# Side-chain changes in a minibinder against a Telluria PEP-CTERM protein

The starting design was a helical minibinder of 78 residues, set against a PEP-CTERM protein-sorting domain-containing protein from the Telluria group. All structures and outcomes here were computed rather than measured, and real binding may differ.

Target sequence: MAGNAGAGVLTFQGVTFTTSFAANVLRLEIDAANPTGDWSTATTLGMLGIKDVGSFSSVSLTAAPPGGLSWLVNNNELSANGCINGANPMKVCAFGTHLALTDDMVFEFTFTGGTQNFTSPHLKVGMYEGDSPDKVGSLMSLNVPAIPEPATYGMLLAGLAMVGALARTRTR

Starting design: DEDVDSLSDKEERDLMDDLLEFLEEQQKSGAGGQQFTYDPNAAQTSSAKIEVARKFPKLPKKYYRLFRRYERRQRRQQ

This is the structural model for those sequences.
Amino acid sequence: MAGNAGAGVLTFQGVTFTTSFAANVLRLEIDAANPTGDWSTATTLGMLGIKDVGSFSSVSLTAAPPGGLSWLVNNNELSANGCINGANPMKVCAFGTHLALTDDMVFEFTFTGGTQNFTSPHLKVGMYEGDSPDKVGSLMSLNVPAIPEPATYGMLLAGLAMVGALARTRTR
Amino acid sequence: DEDVDSLSDKEERDLMDDLLEFLEEQQKSGAGGQQFTYDPNAAQTSSAKIEVARKFPKLPKKYYRLFRRYERRQRRQQ
């Protein structure tokens, strides 16, 4: 039962979702190079939903693949028709221009206020073919439970994060 | 009459998405009672999700069209 921070990994239909978090930032990495199953014709990602992350006053998309920072973020449920239904202040729905599927898509969501809980975020995903307005397959809707890190990895990750933050402030 | 089988592929996917959202919200609120549990990670196939949904008390009627379509699909695969 140890671990300061967790990382969750889930593979669904050939796509691997990896979550991690530091403080109030939830990071989502997606390896979507080889979708399978009813996602096999997907070429783009158009919608992400996140729930079960505790409480917050606001959320923003603070990192994304190229083009992804133009996406809109609201507090609706990601439903069959997108981010337009089921408003709930504890939900995140992000959508916009369809982003090409690659083996290294990275999103970061920054939360403010409330008390976050990133131990088992619930992720919803809508896949597309090119610019088609219709989804390929059904939405994914699954939790990505965190696996506790060994103490060594926790210290290493904290060290890398601290080095990165210092490098950022010194090079600005 | 079996006009329920007129669902398009898109309508089926959308109805499945709606059903799953419904079950997720009911699990959080406890409205399904002691006999109902829904774990999206344990029931990942459409078949498994349908089997869980059948156990929900007072399921809205709109979802029954989905059940009948899946039952026919399974019979065709015998």
């Amino acid at each position: 039962m140890a671990g300061n921070a967790g990382a969750g990994v889930l593979t669904f239909q050939g796509v691997t979702f990896t979550t991690s978090f530091a403080a109030n930032v939830l990071r989502l990495e997606i390896d979507a190079a080889n979708p399978t199953g009813d996602w096999s014709t997907a070429t783009t990602l158009g919608m992400l939903g996140i729930k079960d992350v505790g409480s917050f006053s606001s959320v923003s998309l603070t990192a994304a693949p190229p083009g992804g920072l133009s996406w809109l973020v609201n507090n609706n449920e990601l439903s069959a028709n997108g981010c337009i239904n089921g408003a709930n202040p504890m939900k995140v729905c992000a959508f916009g221009t369809h982003l090409a599927l690659t083996d290294d898509m990275v999103f970061e969501f920054t939360f403010t206020g409330g008390t976050q809980n990133f131990t088992s975020p619930h992720l919803k995903v809508g896949m597309y073919e090119g610019d088609s307005p219709d989804k390929v397959g059904s939405l994914m809707s699954l939790n990505v439970p965190a696996i506790p890190e060994p103490a060594t990895y926790g210290m290493l990750l904290a060290g890398l994060a601290m080095v990165g933050a210092l490098a950022r402030t010194r090079t600005r | 009459d079996e006009d329920v089988d007129s669902l398009s592929d898109k309508e089926e996917r959308d109805l499945m998405d709606d059903l799953l959202e419904f079950l997720e919200e009911q699990q959080k609120s406890g409205a399904g009672g002691q006999q109902f549990t829904y774990d999206p990670n344990a029931a990942q196939t459409s078949s498994a999700k349908i089997e869980v949904a059948r156990k929900f008390p007072k399921l809205p009627k709109k979802y029954y069209r989905l059940f009948r379509r899946y039952e026919r699909r399974q019979r065709r695969q015998q």

The binder's second helix made most of the contacts. At one end, its Lys10 and Arg13 rested on a target loop, at Asp134 and Gly137 respectively, while its Asp14 and Asp17 formed salt bridges with target Lys135. Further along, binder Glu21, Glu24 and Glu25 faced a patch of mixed charge that included target Lys51 and Glu77. Beyond this helix, binder Asn41 and Gln44 lay against target Leu142.

Each trial was compared with the baseline, meaning the best design up to that point.

## 1. Arg13Asn + Glu21Asp

Arg13Asn + Glu21Asp outperformed the starting design in silico and became the baseline. Where the arginine had simply rested on target Gly137, the asparagine hydrogen-bonded to its backbone and also touched target Ser138. The shorter acid at binder position 21 traded a hydrogen bond with target Ser79 for a salt bridge with target Lys124, though it stayed near the target's negative Glu77. Either change could account for the gain.

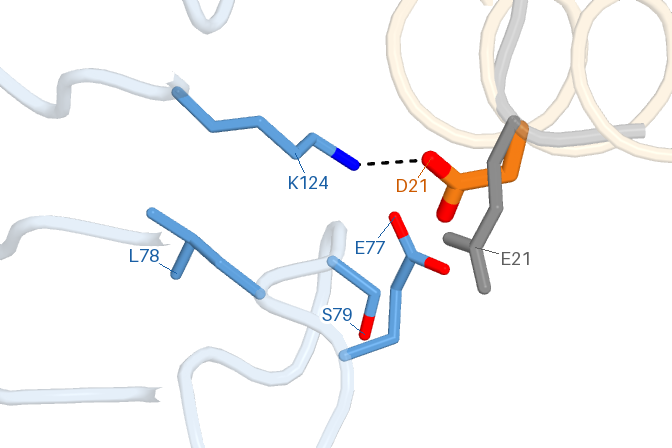
Glu21Asp is shown with the old side chain in gray, the new one in orange, and target Glu77, Leu78, Ser79 and Lys124 in blue. Throughout, dashed lines are the polar contacts of just the one model drawn; the text counts only contacts that most of the models share.

## 2. Lys10His + Met16Tyr

Lys10His + Met16Tyr was predicted to be harmful and was dropped. Binder position 10 moved from target Asp134 to Gly137 and Ser138, while the tyrosine lost the methionine's contact with that serine. The binder shifted, and although new polar contacts formed, its Asn13 lost the hydrogen bond to target Gly137. The rings may have fitted this loop less easily than the flexible chains they replaced.

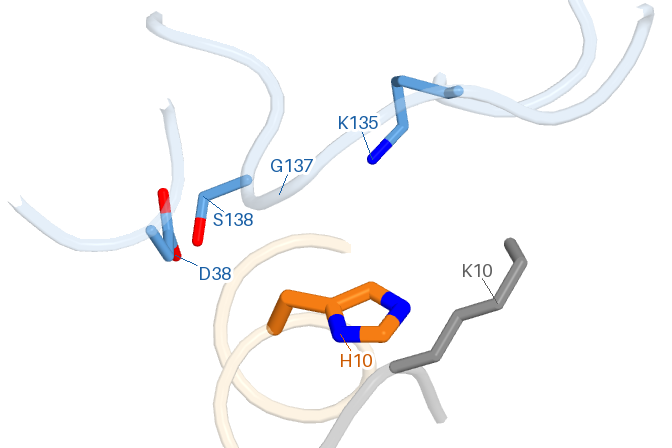
Lys10His appears near target Lys135, Gly137 and Ser138, with the old binder laid onto the new pose.

## 3. Lys10Gln

Lys10Gln underperformed the baseline in silico and was not kept. Glutamine still touched target Asp134, while binder Pro40 lost contact with target Leu142. A positive charge near the aspartate may have been useful even without a salt bridge, but the contacts gave no clear explanation.

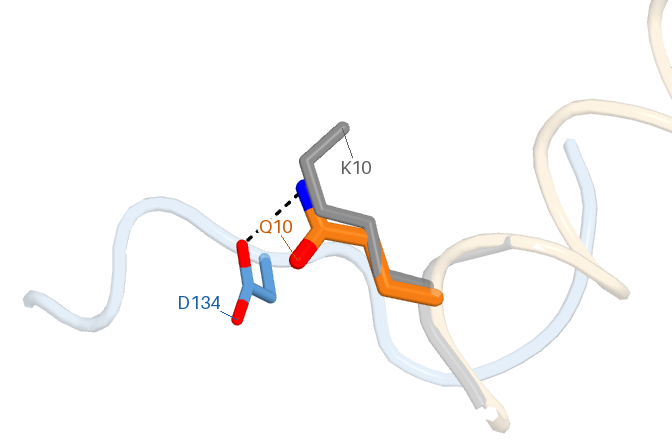
Lys10Gln is drawn beside target Asp134, with the old binder laid onto the new pose.

## 4. Asn13Glu + Lys49Ile

Asn13Glu + Lys49Ile was computed to be strongly unfavorable and was discarded. The binder could no longer be placed reliably. Unlike asparagine, a charged glutamate side chain cannot donate a hydrogen bond, which may have cost the link to target Gly137. Lys49, in the binder's fourth helix, had only grazed target Ser141 and Leu142, but its replacement could also have contributed.

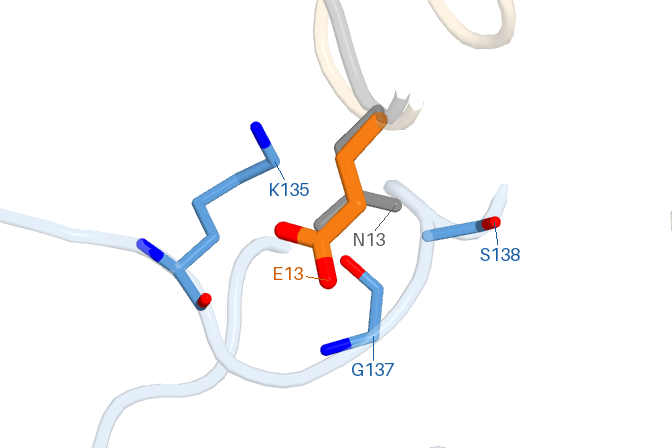
Asn13Glu is shown with target Lys135, Gly137 and Ser138.

## 5. Asp14Glu + Lys49Gln

With Asp14Glu + Lys49Gln, the design underperformed by a wide margin in silico, so the baseline stood. The longer acid still touched target Ala80 but lost the salt bridge to target Lys135, suggesting that reach mattered as well as charge. The binder shifted, bringing its Gln49 against target Phe12 and taking its Gln44 off target Leu142. The effects of the two changes could not be separated.

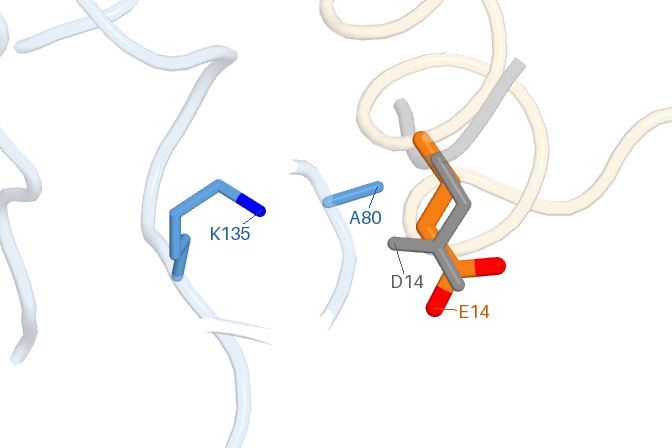
Asp14Glu appears alongside target Ala80 and Lys135.

## 6. Asp17Tyr

Asp17Tyr was predicted to be very harmful and was rejected. The aspartate had nestled among target Ala80, Ser138 and Leu139, pairing with target Lys135 and hydrogen-bonding to the backbone of that leucine. With tyrosine, no dependable arrangement emerged. A large neutral ring probably could neither fit this space nor replace the carboxylate's interactions.

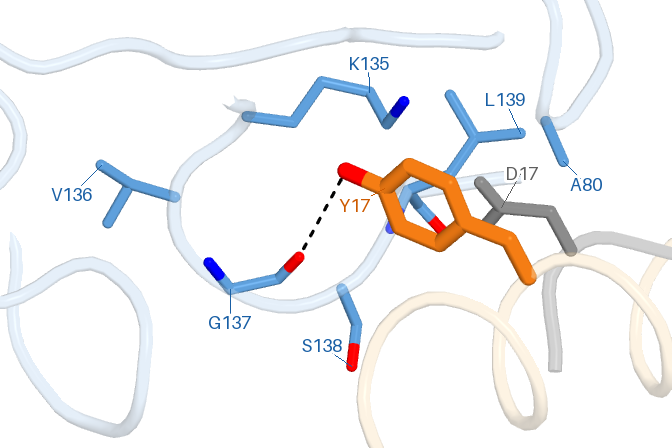
Asp17Tyr is drawn with target Ala80 and the stretch from Lys135 to Leu139.

## 7. Met16Gln + Asp21Val

The pair Met16Gln + Asp21Val was computed to be unfavorable and was set aside. Glutamine gained a hydrogen bond to target Ser138, while valine lay against target Glu77 and Ser79 without engaging target Lys124. Losing a polar partner for that lysine may have outweighed the gains, which included a salt bridge from binder Lys10 to target Asp134, though neither change was tested alone.

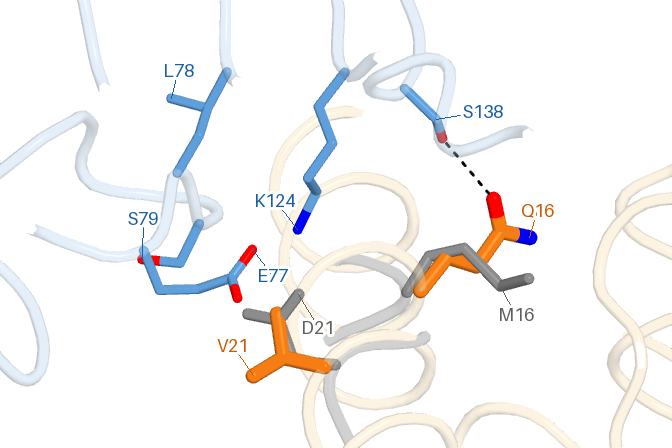
Met16Gln and Asp21Val are shown with target Glu77, Ser79, Lys124 and Ser138.

## 8. Asp21Ser + Glu24Thr

Asp21Ser + Glu24Thr greatly underperformed in silico and went no further. Binder Asp21 had paired with target Lys124, while binder Glu24 had paired with target Lys51 and hydrogen-bonded to target His122 and Ser141. With both acids replaced by short alcohols, the binder's position became uncertain. Lost charge and lost reach were both plausible causes.

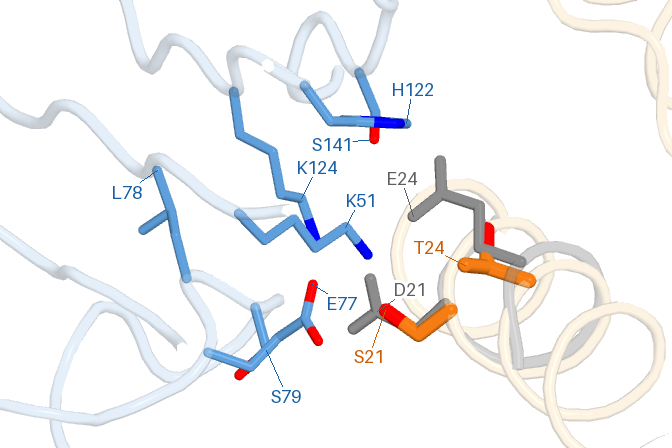
Asp21Ser and Glu24Thr are laid onto the earlier pose near target Lys51, Glu77, His122, Lys124 and Ser141.

## 9. Asn41Ala

Asn41Ala, in the binder's third helix, was computed to be highly unfavorable and was not adopted. Asparagine had touched target Leu142 and Asn143 and hydrogen-bonded to the latter's backbone. Trimming it to a methyl group left no trustworthy placement, perhaps because the amide had helped to position this helix.

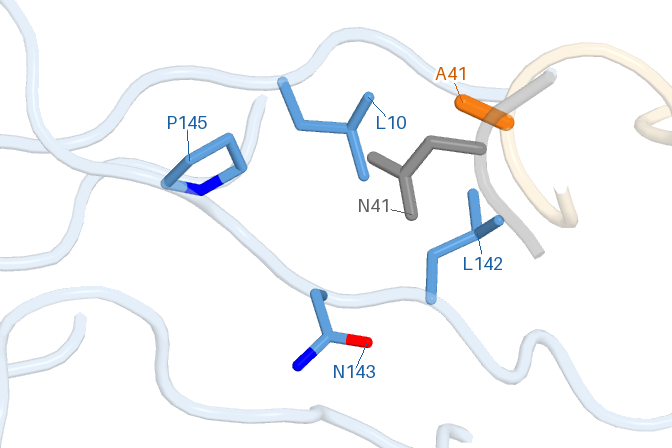
Asn41Ala appears with target Leu10, Leu142, Asn143 and Pro145.

## 10. Asn41Ile

Asn41Ile was predicted to be very harmful, so asparagine stayed. Isoleucine settled on target Leu10 instead of Leu142 and Asn143, and the binder shifted, its Pro40 leaving target His122. Since both small and larger nonpolar replacements fared poorly, asparagine's polarity or backbone preferences may have mattered more than its size.

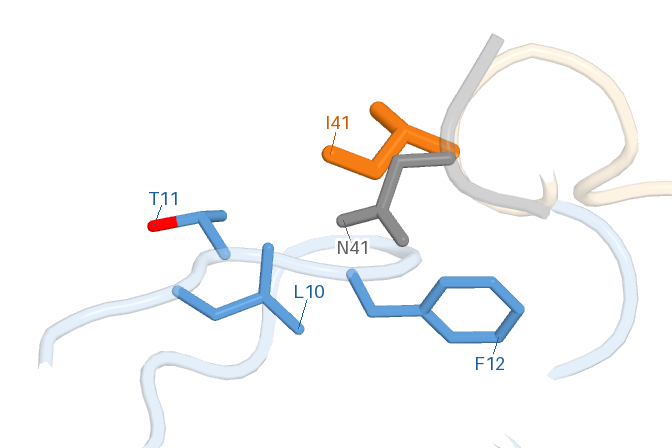
Asn41Ile is drawn near target Leu10, Thr11 and Phe12, with the old binder laid onto the new pose.

## 11. Asp21Thr

Asp21Thr was predicted to be helpful and was carried forward. Threonine gave up the salt bridge but hydrogen-bonded to both Ser79 and Lys124 of the target, and it rested against target Glu77 without a like charge. Binder Glu25 also regained a salt bridge to target Lys51 that had disappeared in trial 1. A neutral hydroxyl seemed to suit this mixed patch because it could engage the lysine without repelling the glutamate.

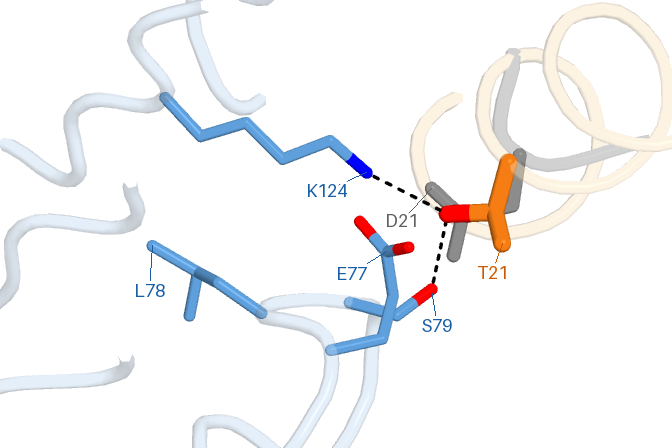
Asp21Thr is shown beside target Glu77, Leu78, Ser79 and Lys124.

## 12. Glu24Ser

Glu24Ser underperformed the new baseline severely in silico and was dropped. The glutamate had formed salt bridges with target Lys51 and Lys124, along with hydrogen bonds to target His122 and Ser141. Serine, short and uncharged, probably could not sustain this network, and no convincing complex was predicted.

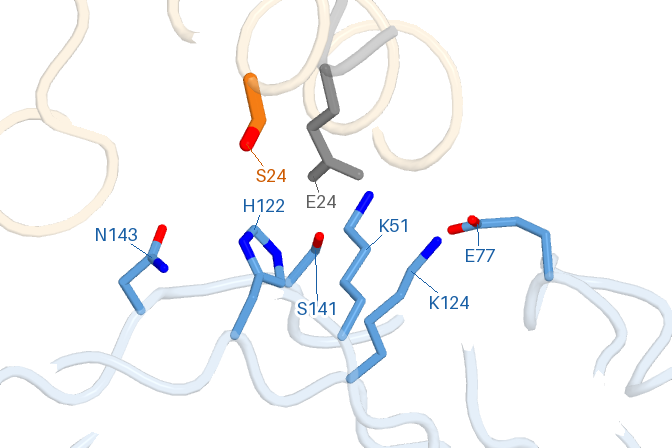
Glu24Ser appears among target Lys51, His122, Lys124 and Ser141.

## 13. Leu20Val + Pro40Leu

Leu20Val + Pro40Leu was computed to be favorable, and both changes entered the baseline. Binder position 20 only brushed the target before and after, while the new Leu40 lost proline's contacts with target His122 and Leu142. Elsewhere, binder Ser46 gained a hydrogen bond to target Ser138, and binder Lys49 gained one to the backbone of target Ser141. Binder Asn41 let go of target Asn143, and binder Glu25 lost its salt bridge to target Lys51.

The changed residues' own contacts did not explain the gain. Replacing proline frees the backbone and may have let the fourth helix settle differently, but the valine could also have played a part.

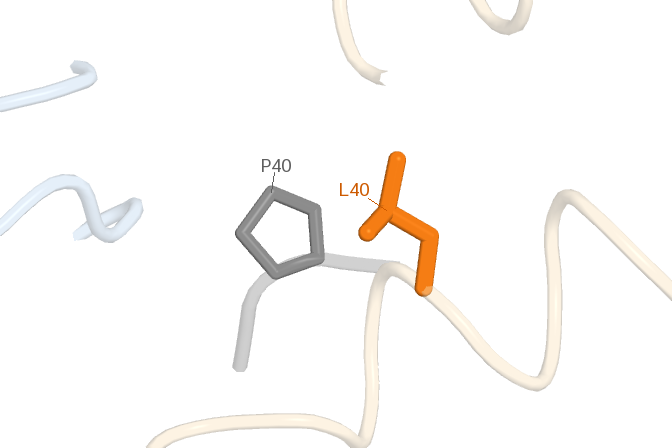
Pro40Leu is shown with the old binder laid onto the new pose and no target residue close enough to draw.

## 14. Asp17Lys + Glu24Gln

Asp17Lys + Glu24Gln was predicted to be severely harmful and was discarded. The binder had no well-defined position on the target. The lysine put a positive charge where aspartate had paired with target Lys135, and the glutamine removed the charge facing target Lys51 and Lys124. Either might have been enough to disrupt the interface.

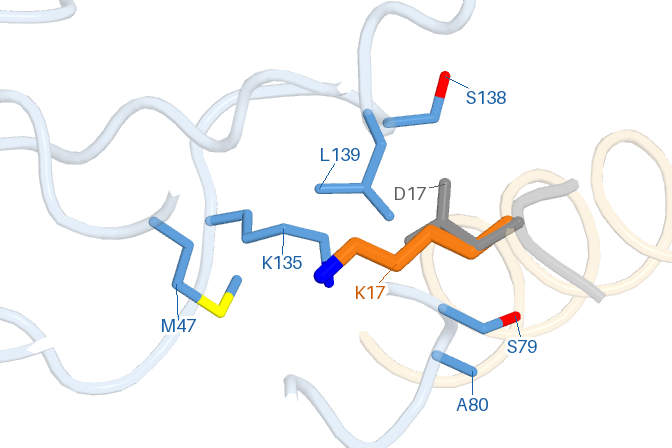
Asp17Lys is laid onto the earlier pose near target Ser79, Ala80, Lys135, Ser138 and Leu139.

## 15. Glu24Gln

On its own, Glu24Gln was computed to be strongly unfavorable, and glutamate was retained. Glutamine has nearly the same length and can still form hydrogen bonds, yet the binder could not be placed with confidence. Together with the serine result, this pointed to a need for negative charge between target Lys51 and Lys124. It also meant that trial 14 could not establish the cost of Asp17Lys.

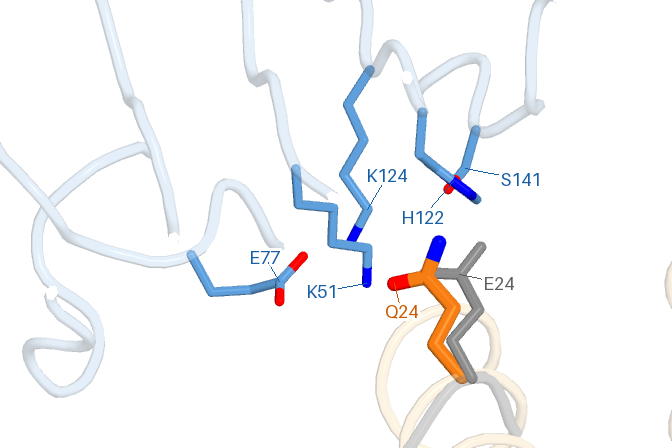
Glu24Gln is laid onto the earlier pose beside target Lys51, Glu77, His122, Lys124 and Ser141.

## 16. Thr21Gln + Lys49Asn

Thr21Gln + Lys49Asn underperformed heavily in silico, leaving the baseline unchanged. Glutamine hydrogen-bonded to target Glu77 in place of Ser79 and Lys124, and the asparagine lost lysine's bond to the backbone of target Ser141. Other links went too, including those from binder Glu24 to target Lys124 and from binder Ser46 to target Ser138. One new side chain may have been too long and the other too short, though their shares of the loss were unknown.

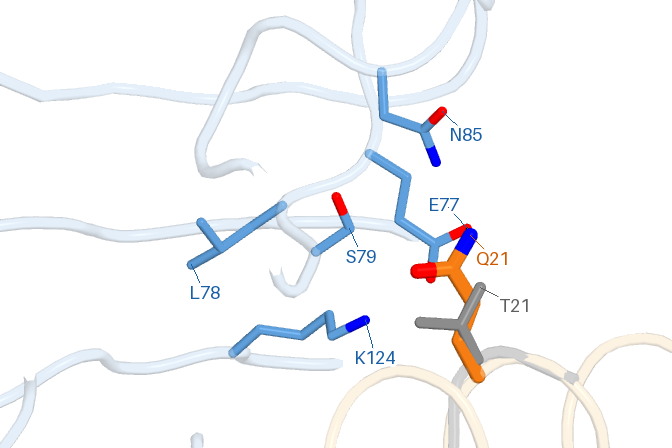
Thr21Gln is drawn with target Glu77, Ser79, Asn85 and Lys124.

## The final design

The best design overall came from trial 13 and carried Arg13Asn + Leu20Val + Glu21Thr + Pro40Leu. It far outperformed the starting design in silico.

Final sequence: DEDVDSLSDKEENDLMDDLVTFLEEQQKSGAGGQQFTYDLNAAQTSSAKIEVARKFPKLPKKYYRLFRRYERRQRRQQ

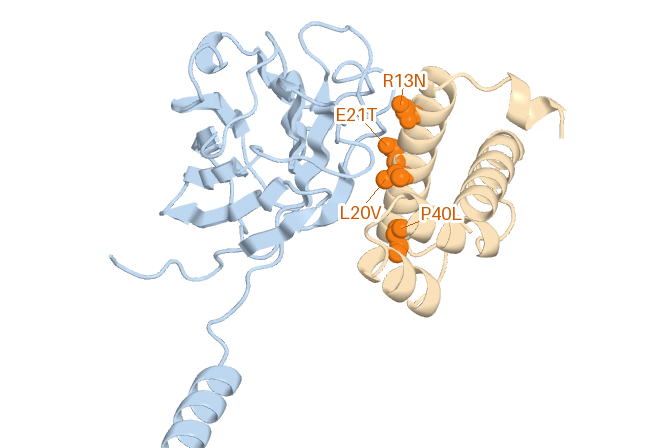
The whole final complex is shown with the target in pale blue, the binder in pale orange, and side chains that differ from the start as orange spheres.

## What this target wants from a binder

The predictions favored an interface carried by the binder's second helix and anchored by two acids. Binder Asp17 fitted against the target's Lys135 and Leu139 backbone, while binder Glu24 joined the target's Lys51, His122, Lys124 and Ser141. Between these anchors, binder position 21 did best with threonine, a small neutral partner for target Ser79 and Lys124.

Along the target loop, the favored binder residues were Lys10, Asn13, Asp14 and Met16, although the evidence for the last three came only from paired changes. The same caution applied to binder Val20, Leu40 and Lys49. Binder Asn41 was much preferred to nonpolar residues when tested, even though it made no steady contact in the final complex.

The predictions argued against a bulky ring at binder position 17, a neutral residue at 24, an acid at 21 beside target Glu77, and nonpolar replacements at 41. They favored keeping each polar side chain matched to its partner in both charge and reach.